User: I'm looking at a 65-residue minibinder designed against the ferric uptake regulation protein from Bacillales. These are the two starting sequences.
Target: MIVTRKGRLAMAGTKTNGTAKVMLDAMSRSGWRITDQRRKLADIFSATEGYLSPKDVYEAMAVSYPGVSFDTVYRNLRLMSEMGVLEQFYSMDAGLKFKAACFHHHHHHLICTNCEKTLTFDYCPMEQEMRLPGNFKIMNHRFEVYGICEHCQKEQAGS
Starting binder: GIEIVGLEYEKDGRRLFVTYAFRESPDAPNPEYDAILVRDPDVDRFTRAEVRALALARARRRRGQ

A model of the two together, with the target as the first chain:
């Protein structure tokens, strides 16, 4: 671990999930203009460890921008998710939620097809060298695994 | 079609935050999610069924207008 002269410990590579600078750099590389509102969005997600609903984000934005429309906030959330800056998550229990993406430590989902229980895991197949056709620039990905959770397996075996 | 996947009330009432999934066909594998804010003076007093009906009507108007 290298300690910088600014007195803050940096995780390996200085790229941490949720930092505003990492998010803004990713948005800029995707061609987005960084407006004051988009900077505030990055700040909101950088300050939050968990998932936020569209309503949560809207309320946080309205503190600094009382006239912001919900449509504008949600459109930005969708676009940030499409470019891979935010992770979008949906379940029947939690609803639609968003979280800052971790560019080094992706959280992918393991979903039970029987009870819909959803677990996260850190493995990312894109971290392995892959042979892709053509000269293709990878922007983002999603990886979900479907199966039968331990609880549902035990119920089947208990018959 | 449209499926309501989230309903949240504003603490002071009169505002309902709706999240819905849209599929162009029943067989589409991935929905398009959208979210809208509904303002209605009576929403605090609606039953859960009435709130869901309002949300569905507004989501349909958003998509069918």
């Amino acid at each position: 671990m290298i300690v910088t002269r600014k007195g803050r410990l940096a995780m390996a590579g200085t790229k941490t999930n949720g930092t505003a600078k990492v998010m803004l750099d990713a948005m800029s590389r995707s061609g987005w203009r960084i407006t004051d509102q988009r900077r505030k969005l990055a700040d909101i997600f950088s300050a939050t460890e968990g998932y936020l609903s569209p309503k949560d984000v809207y309320e946080a934005m309205a503190v600094s921008y009382p006239g912001v429309s919900f449509d504008t906030v949600y459109r930005n959330l969708r676009l940030m998710s499409e470019m891979g800056v935010l992770e979008q998550f949906y379940s029947m229990d939690a609803g639609l939620k968003f979280k800052a993406a971790c560019f080094h430590h992706h959280h992918h989902h393991l979903i039970c097809t029987n009870c819909e229980k959803t677990l996260t895991f850190d493995y990312c197949p894109m971290e392995q060298e892959m042979r892709l056709p053509g000269n293709f620039k990878i922007m983002n990905h999603r990886f979900e695994v479907y199966g039968i959770c331990e609880h549902c397996q035990k119920e089947q075996a208990g018959s | 079609g449209i499926e309501i996947v989230g309903l949240e009330y504003e603490k002071d009432g009169r505002r309902l935050f709706v999240t819905y999934a849209f599929r162009e066909s029943p067989d589409a594998p991935n929905p398009e999610y959208d979210a809208i804010l509904v303002r209605d003076p009576d929403v605090d007093r609606f039953t859960r069924a009435e709130v869901r009906a309002l949300a569905l009507a507004r989501a349909r108007r958003r998509r069918g207008q």
How does the starting design sit?

Reply: In the model, its strands lie across a groove between target helices and target strands. On the helical side, binder Phe17, Ala35 and Leu37 cover target Pro54, Tyr58 and Phe70. On the strand side, Val5 and Tyr33 pack on Tyr90, and Tyr33 and Thr19 on Leu96. Charges frame this greasy center: Glu8 lies against Lys55, Glu32 pairs with Arg78, and Arg62, on the binder's helix, pairs with Asp71. All of this, including every binding effect we discuss, is computed; none of it has been measured in a laboratory.

User: Trial 1 combines tyrosine 9 to alanine, phenylalanine 17 to glutamate and arginine 62 to glutamate. Would that be a gain or a loss for binding?

Reply: A loss, by prediction, so the starting design stays the current lead. Phe17 packs on Lys55, Tyr58 and Phe70, Arg62 pairs with Asp71, and Tyr9 only grazes Lys55. The variant has no reliable modelled pose, so its new contacts can't be read. Probably a charge suits the greasy patch poorly, and Glu62 would face Asp71 with like charge, but the three changes can't be separated.

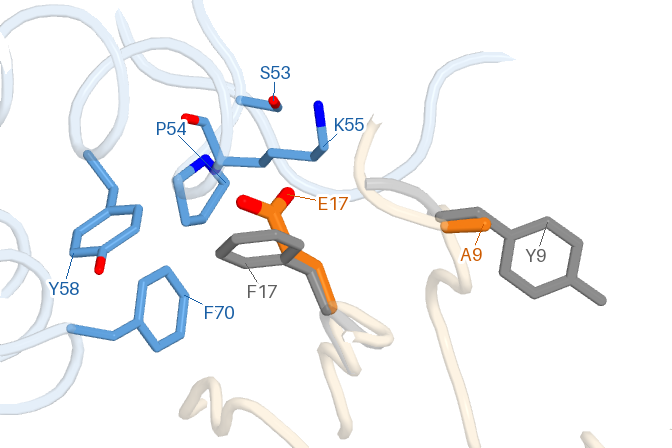
Phenylalanine 17 to glutamate and tyrosine 9 to alanine, old side chains gray and new ones orange, near target Lys55, Tyr58 and Phe70 in blue, with the variant laid onto the earlier pose. In every panel, a dashed line is a polar contact in that particular model; a bond that most other predictions lack is treated as absent in the text.

User: Please excuse the basic question, but what does valine 5 to tryptophan, in the first strand, do to affinity in trial 2?

Reply: It is predicted to reduce it, and the lead is unchanged. Val5 packs on target Tyr90. With tryptophan the model finds no dependable placement. A plausible reason is size: the large ring may need more room than there is beside Tyr90.

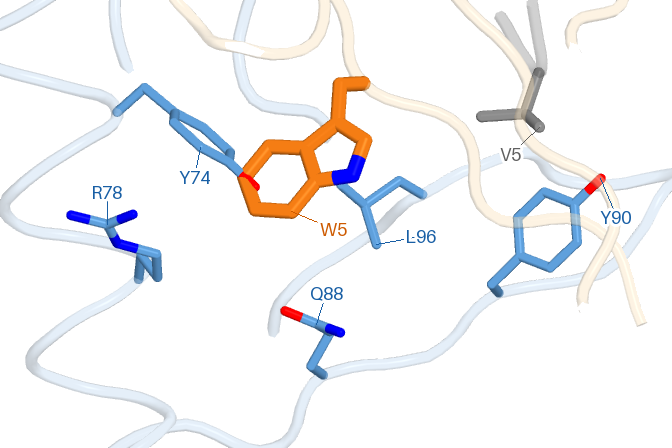
Valine 5 to tryptophan, laid onto the earlier pose, near target Tyr90 and Leu96.

User: In trial 3, alanine 59 becomes leucine, on the binder's helix. Does that variant still hold onto the target as well as before?

Reply: Yes, and better, according to the prediction, so Leu59 is carried forward. Neither alanine nor leucine touches the target steadily. The change appears next door: Arg58 now forms a salt bridge with Asp71, while Arg62 comes near Arg78, a like charge. The new salt bridge may account for the gain, though the contacts don't show how Leu59 brings it about.

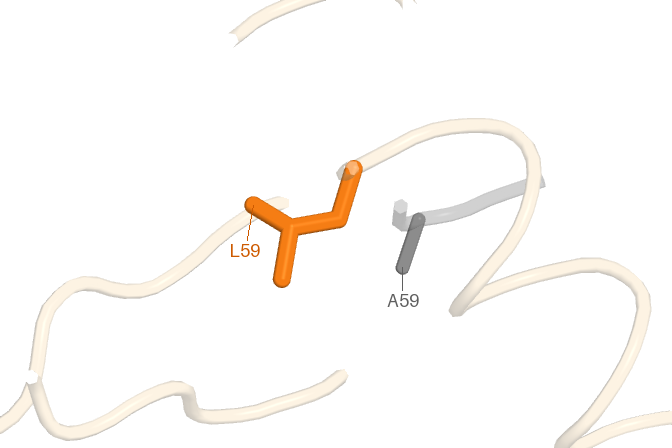
Alanine 59 to leucine, with the old binder laid onto the new pose and no target residue close enough to be drawn.

User: Trial 4 changes leucine 37 to isoleucine, arginine 39 to lysine and arginine 58 to lysine. Does the set tend to improve or spoil binding?

Reply: It tends to spoil it, the model expects, and none of the three is kept. In the lead, Leu37 packs on Tyr58 and Phe70, Arg39 hydrogen-bonds to Tyr58, and Arg58 pairs with Asp71. The variant's pose is too uncertain to read. Each swap keeps the greasy or positive character, so the side chains' shape may matter here, but no single one can be blamed.

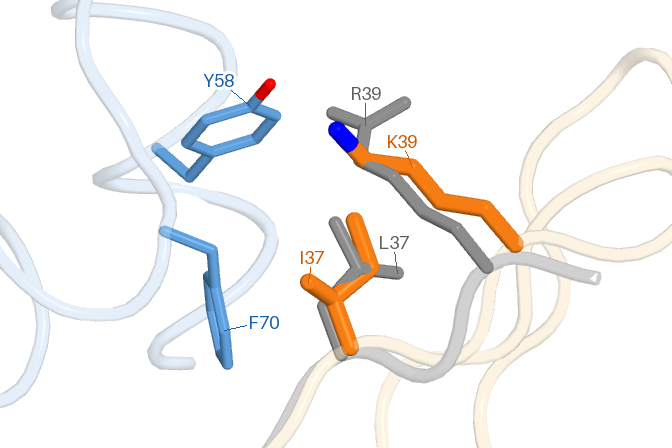
Leucine 37 to isoleucine and arginine 39 to lysine, near target Tyr58 and Phe70.

User: Trial 5 has asparagine 30 to glycine and aspartate 44 to glutamine, both in loops, plus arginine 58 to glutamate. A gain or a loss?

Reply: A large loss, by prediction; the lead stands. Asn30 and Asp44 have no steady target contact, whereas Arg58 holds Asp71. Glutamate there would set negative against negative, which likely hurts. Still, the loop changes came along too, and no trustworthy pose shows what each one does.

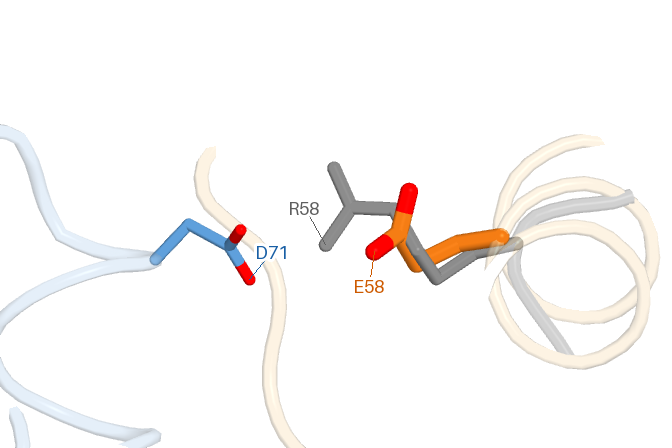
Arginine 58 to glutamate, near target Asp71.

User: And threonine 19 to aspartate, in the second strand, as trial 6? What does it do to affinity?

Reply: It lowers it a great deal, in the prediction, so Thr19 stays. Threonine packs on target Leu96. The aspartate variant gets no reliable pose. One inference is that a charge beside greasy Leu96 is costly unless it finds a polar partner.

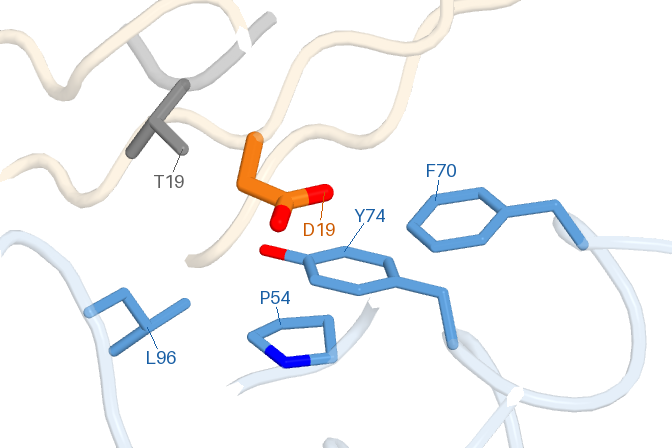
Threonine 19 to aspartate, near target Leu96, Phe70 and Tyr74.

User: Trial 7 is glutamate 8 to histidine, in the first strand. Does the variant hold on as well as before?

Reply: No, much less well, the model predicts, and Glu8 remains. Glu8 packs on Lys55 and forms a salt bridge with it. Histidine lacks that full negative charge, so losing the pairing is a likely cause, though the variant's own contacts can't be read with confidence.

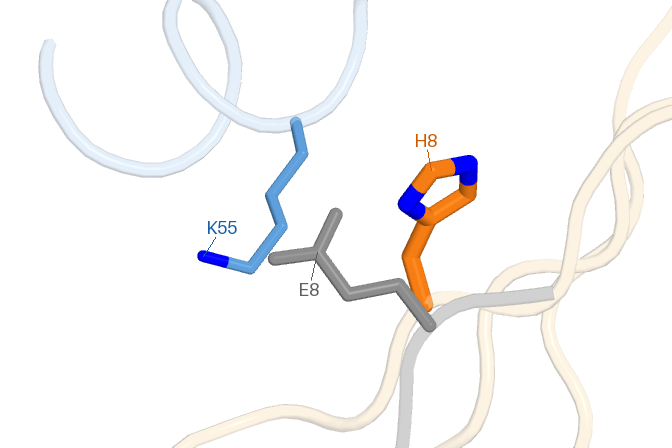
Glutamate 8 to histidine, laid onto the earlier pose, near target Lys55.

User: I would appreciate knowing whether aspartate 40 to serine, in a loop, tends to improve or spoil binding in trial 8.

Reply: It tends to improve it, by prediction, and Ser40 joins the current lead. Neither side chain touches the target steadily. The one contact gained is elsewhere, with Arg62 now packing on target Arg78. That doesn't clearly explain the result.

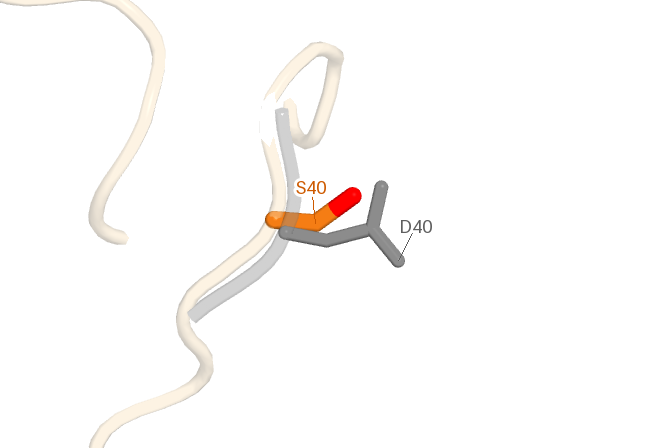
Aspartate 40 to serine, with no target residue close enough to be drawn.

User: Trial 9 takes tyrosine 33 to leucine, alanine 35 to tyrosine and arginine 58 to tyrosine. Would that be a gain or a loss?

Reply: A large loss, as modelled, and nothing is carried forward. Tyr33 packs on Tyr90 and Leu96, and its backbone hydrogen-bonds to Tyr74. Ala35 nestles against Phe70 and Tyr74, and Arg58 pairs with Asp71. The set removes an aromatic ring, puts bulk where a small residue fits, and drops a charge. Any of these could hurt; without a reliable pose, they can't be ranked.

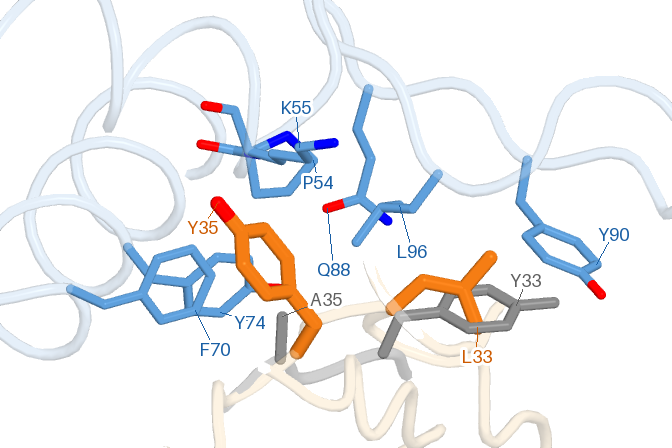
Alanine 35 to tyrosine and tyrosine 33 to leucine, laid onto the earlier pose, near target Phe70, Tyr74, Tyr90 and Leu96.

User: Trial 10 puts threonine 19 to aspartate on the current lead, which now has Leu59 and Ser40. What happens to affinity?

Reply: A large drop is predicted again, and Thr19 stays. The lead's threonine still packs on Leu96, and the aspartate version still lacks a dependable pose. The same inference holds: the charge seems to need a polar partner here.

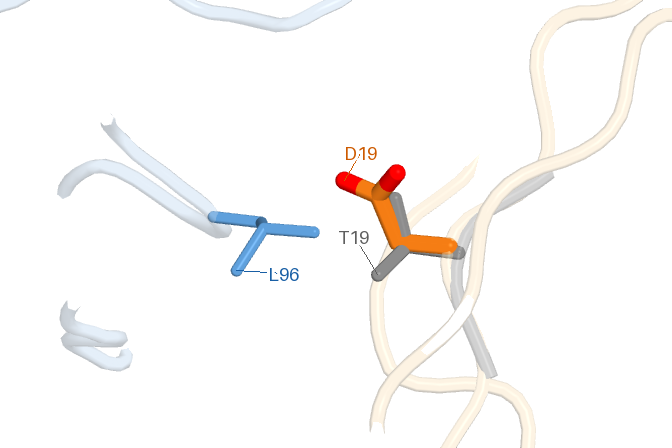
Threonine 19 to aspartate on the later lead, near target Leu96.

User: Trial 11 likewise returns to glutamate 8 to histidine on this lead. Does it hold on as well?

Reply: No, less well, in the prediction, so Glu8 is kept. This time there is a pose to read, and it is a different one. His8 hydrogen-bonds to Asp71 and packs on Tyr74 and Arg78, leaving Lys55 behind. Losing the salt bridge with Lys55 again looks like a plausible cost.

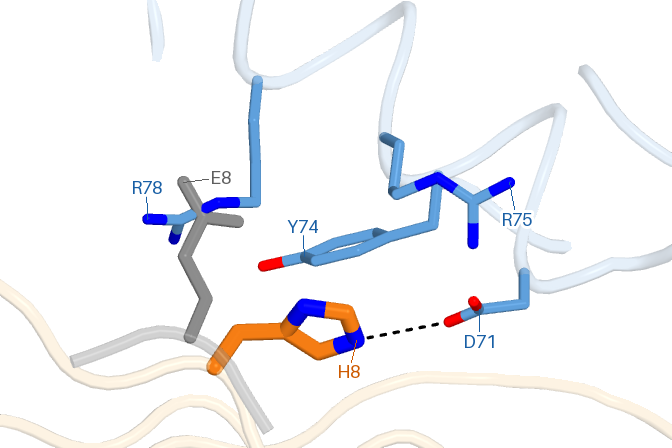
Glutamate 8 to histidine, with the old binder laid onto the new pose, near target Asp71, Tyr74 and Arg78.

User: Does arginine 15 to phenylalanine, in the second strand, tend to improve or spoil binding in trial 12?

Reply: It tends to spoil it badly, the model expects, and Arg15 stays. In this lead Arg15 has no steady target contact, and the phenylalanine variant has no reliable pose. The contacts therefore don't explain the loss.

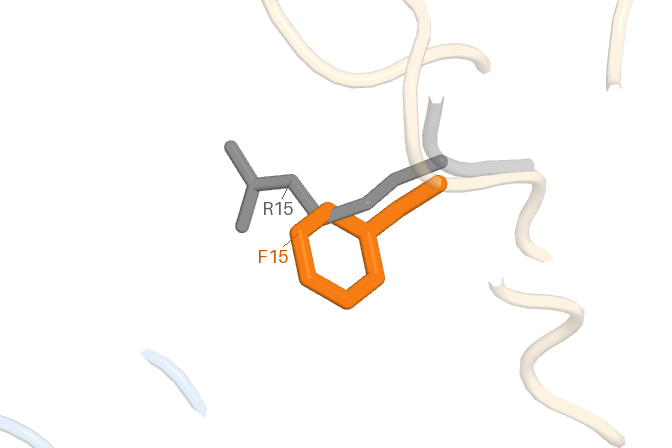
Arginine 15 to phenylalanine, with no target residue close enough to be drawn.

User: Trial 13 is valine 5 to isoleucine. A gain or a loss?

Reply: A loss, by prediction, so Val5 stays. Isoleucine still packs on Tyr90, as valine does, but Arg62 no longer packs on Arg78. The extra bulk may fit slightly less well, though the contacts give only weak support for that.

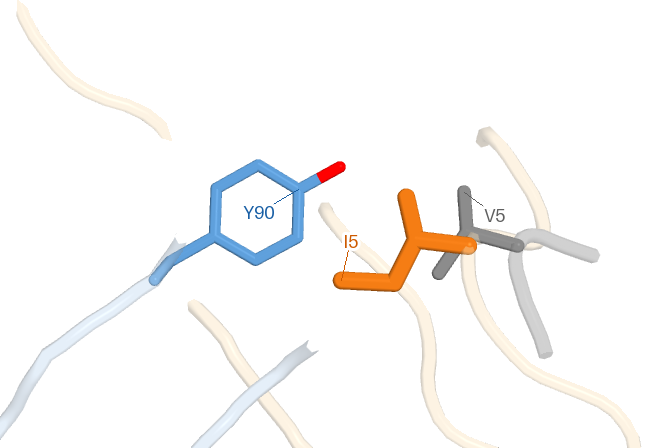
Valine 5 to isoleucine, near target Tyr90.

User: Trial 14 joins threonine 19 to aspartate with tyrosine 20 to valine and isoleucine 36 to phenylalanine. What does the trio do to affinity?

Reply: It raises it greatly, by prediction, and all three become part of the current lead. The binder shifts. Asp19 still packs on Leu96, but its side chain also hydrogen-bonds to that residue's backbone, perhaps the polar partner it needs. Val20 makes no steady contact, and Phe36 only brushes Phe70, as Ile36 did. Glu8 leaves Lys55 for Met92 and Gly95, Glu10 now packs on Lys55, and Val5 lets go of Tyr90. Asp19 alone loses twice, so the gain belongs to the combination.

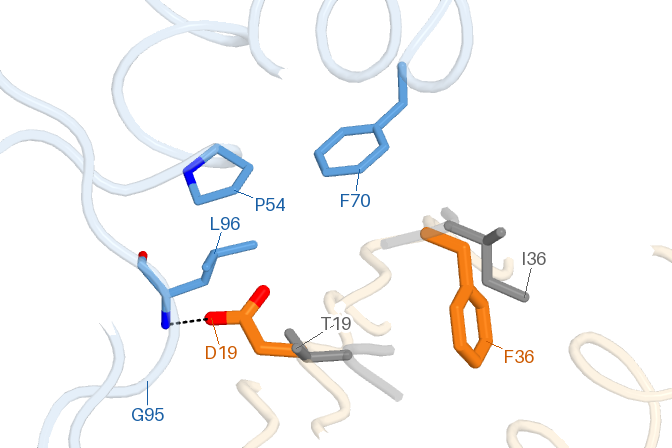
Threonine 19 to aspartate and isoleucine 36 to phenylalanine, near target Phe70, Gly95 and Leu96.

User: Trial 15 sets glutamate 8 to proline, aspartate 12 to glutamate and aspartate 19 to glutamate. Does this variant hold on as well?

Reply: No, far less well, the prediction says, and the lead keeps its residues. Pro8 loses the packing on Met92 and Gly95. Glu12 loses the salt bridge Asp12 makes with Lys55. Glu19 still packs on Leu96 but hydrogen-bonds to Tyr74 instead of the Leu96 backbone. The pose is different, so the longer acids may simply not fit the same places; the shares can't be divided.

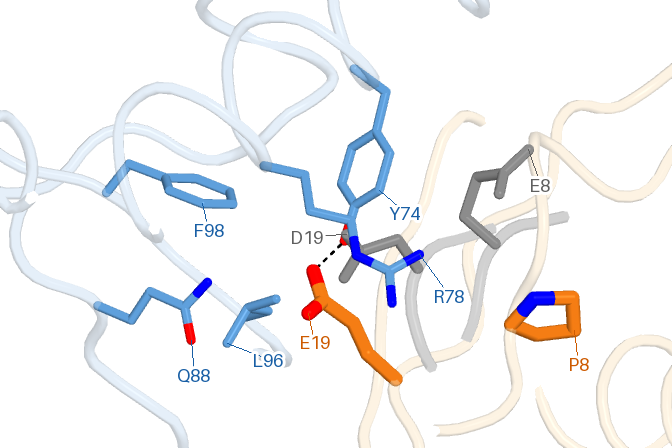
Aspartate 19 to glutamate and glutamate 8 to proline, with the old binder laid onto the new pose, near target Tyr74 and Leu96.

User: Trial 16 brings glutamate 8 to histidine together with arginine 15 to lysine and valine 38 to phenylalanine. Does the set tend to improve or spoil binding?

Reply: It tends to improve it, as predicted, and all three are carried forward. His8 packs on Ala94 and Gly95, where Glu8 packed on Met92 and Gly95. Lys15 gives up Arg15's salt bridge with Glu59, and Phe38, like Val38, has no steady contact. Arg62 takes over from Arg58 in pairing with Asp71. In this pose Glu8 no longer serves Lys55, which may be why histidine is tolerated, but the gain belongs to the set.

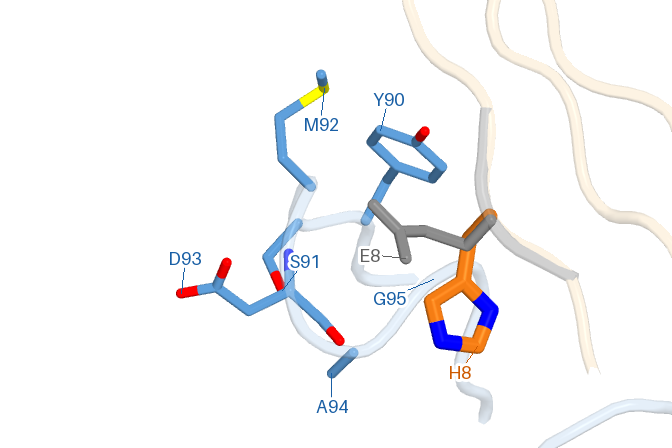
Glutamate 8 to histidine, near target Met92, Ala94 and Gly95.

User: Trial 17 is valine 5 to alanine. A gain or a loss?

Reply: A large loss, by prediction, and Val5 stays. In this lead it only grazes Met92, and the alanine variant has no reliable pose. Alanine's smaller greasy surface may matter, but so faint a contact hardly explains so large a drop.

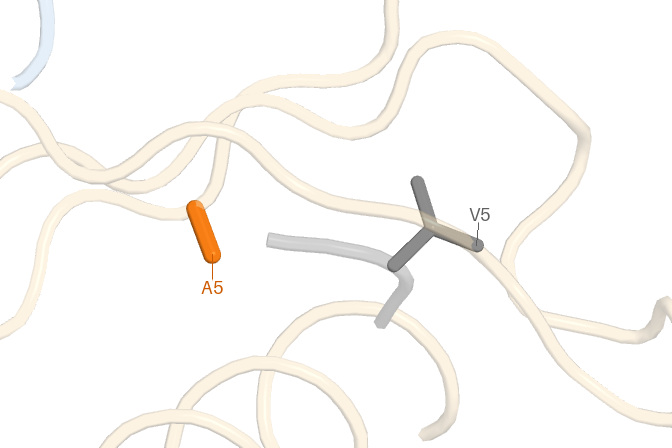
Valine 5 to alanine, laid onto the earlier pose, with no target residue close enough to be drawn.

User: Which design is best overall?

Reply: The one from trial 16, predicted to bind far better than the start, with a confident modelled interface.
Best design: GIEIVGLHYEKDGRKLFVDVAFRESPDAPNPEYDAFLFRSPDVDRFTRAEVRALALARLRRRRGQ

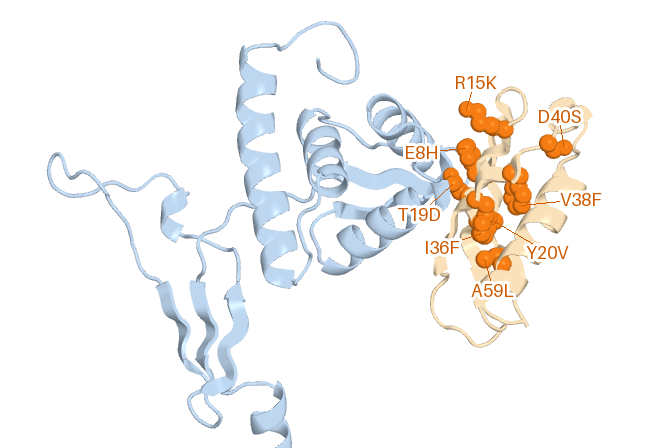
The whole final complex, target pale blue and binder pale orange, with the side chains that differ from the start as orange spheres.

User: So what does this target want from a binder?

Reply: The predictions favor a greasy center with well-placed charges around it. Phe17, Ala35 and Leu37 cover Pro54, Tyr58 and Phe70, so keep those positions nonpolar, with 35 small. Tyr33 supplies an aromatic ring for Tyr90 and Leu96. Near Lys55, use acids: Glu10 and Asp12 both pair with it in the final pose. Opposite Asp71, keep an arginine, at 62 or 58, and avoid acids. Most of this rests on the modelled contacts and on losses where several substitutions came together.

Position 5 is clearer: tryptophan, isoleucine and alanine each lose alone, so keep valine. Leu59 and Ser40 each help alone, without touching the target. Phenylalanine at 15 is best avoided, though the contacts don't say why.

Positions 19 and 8 depend on context. Aspartate 19 and histidine 8 lose alone but belong to winning sets once the binder has shifted or shifts with them. A substitution that fails in one pose may deserve another look in a new one.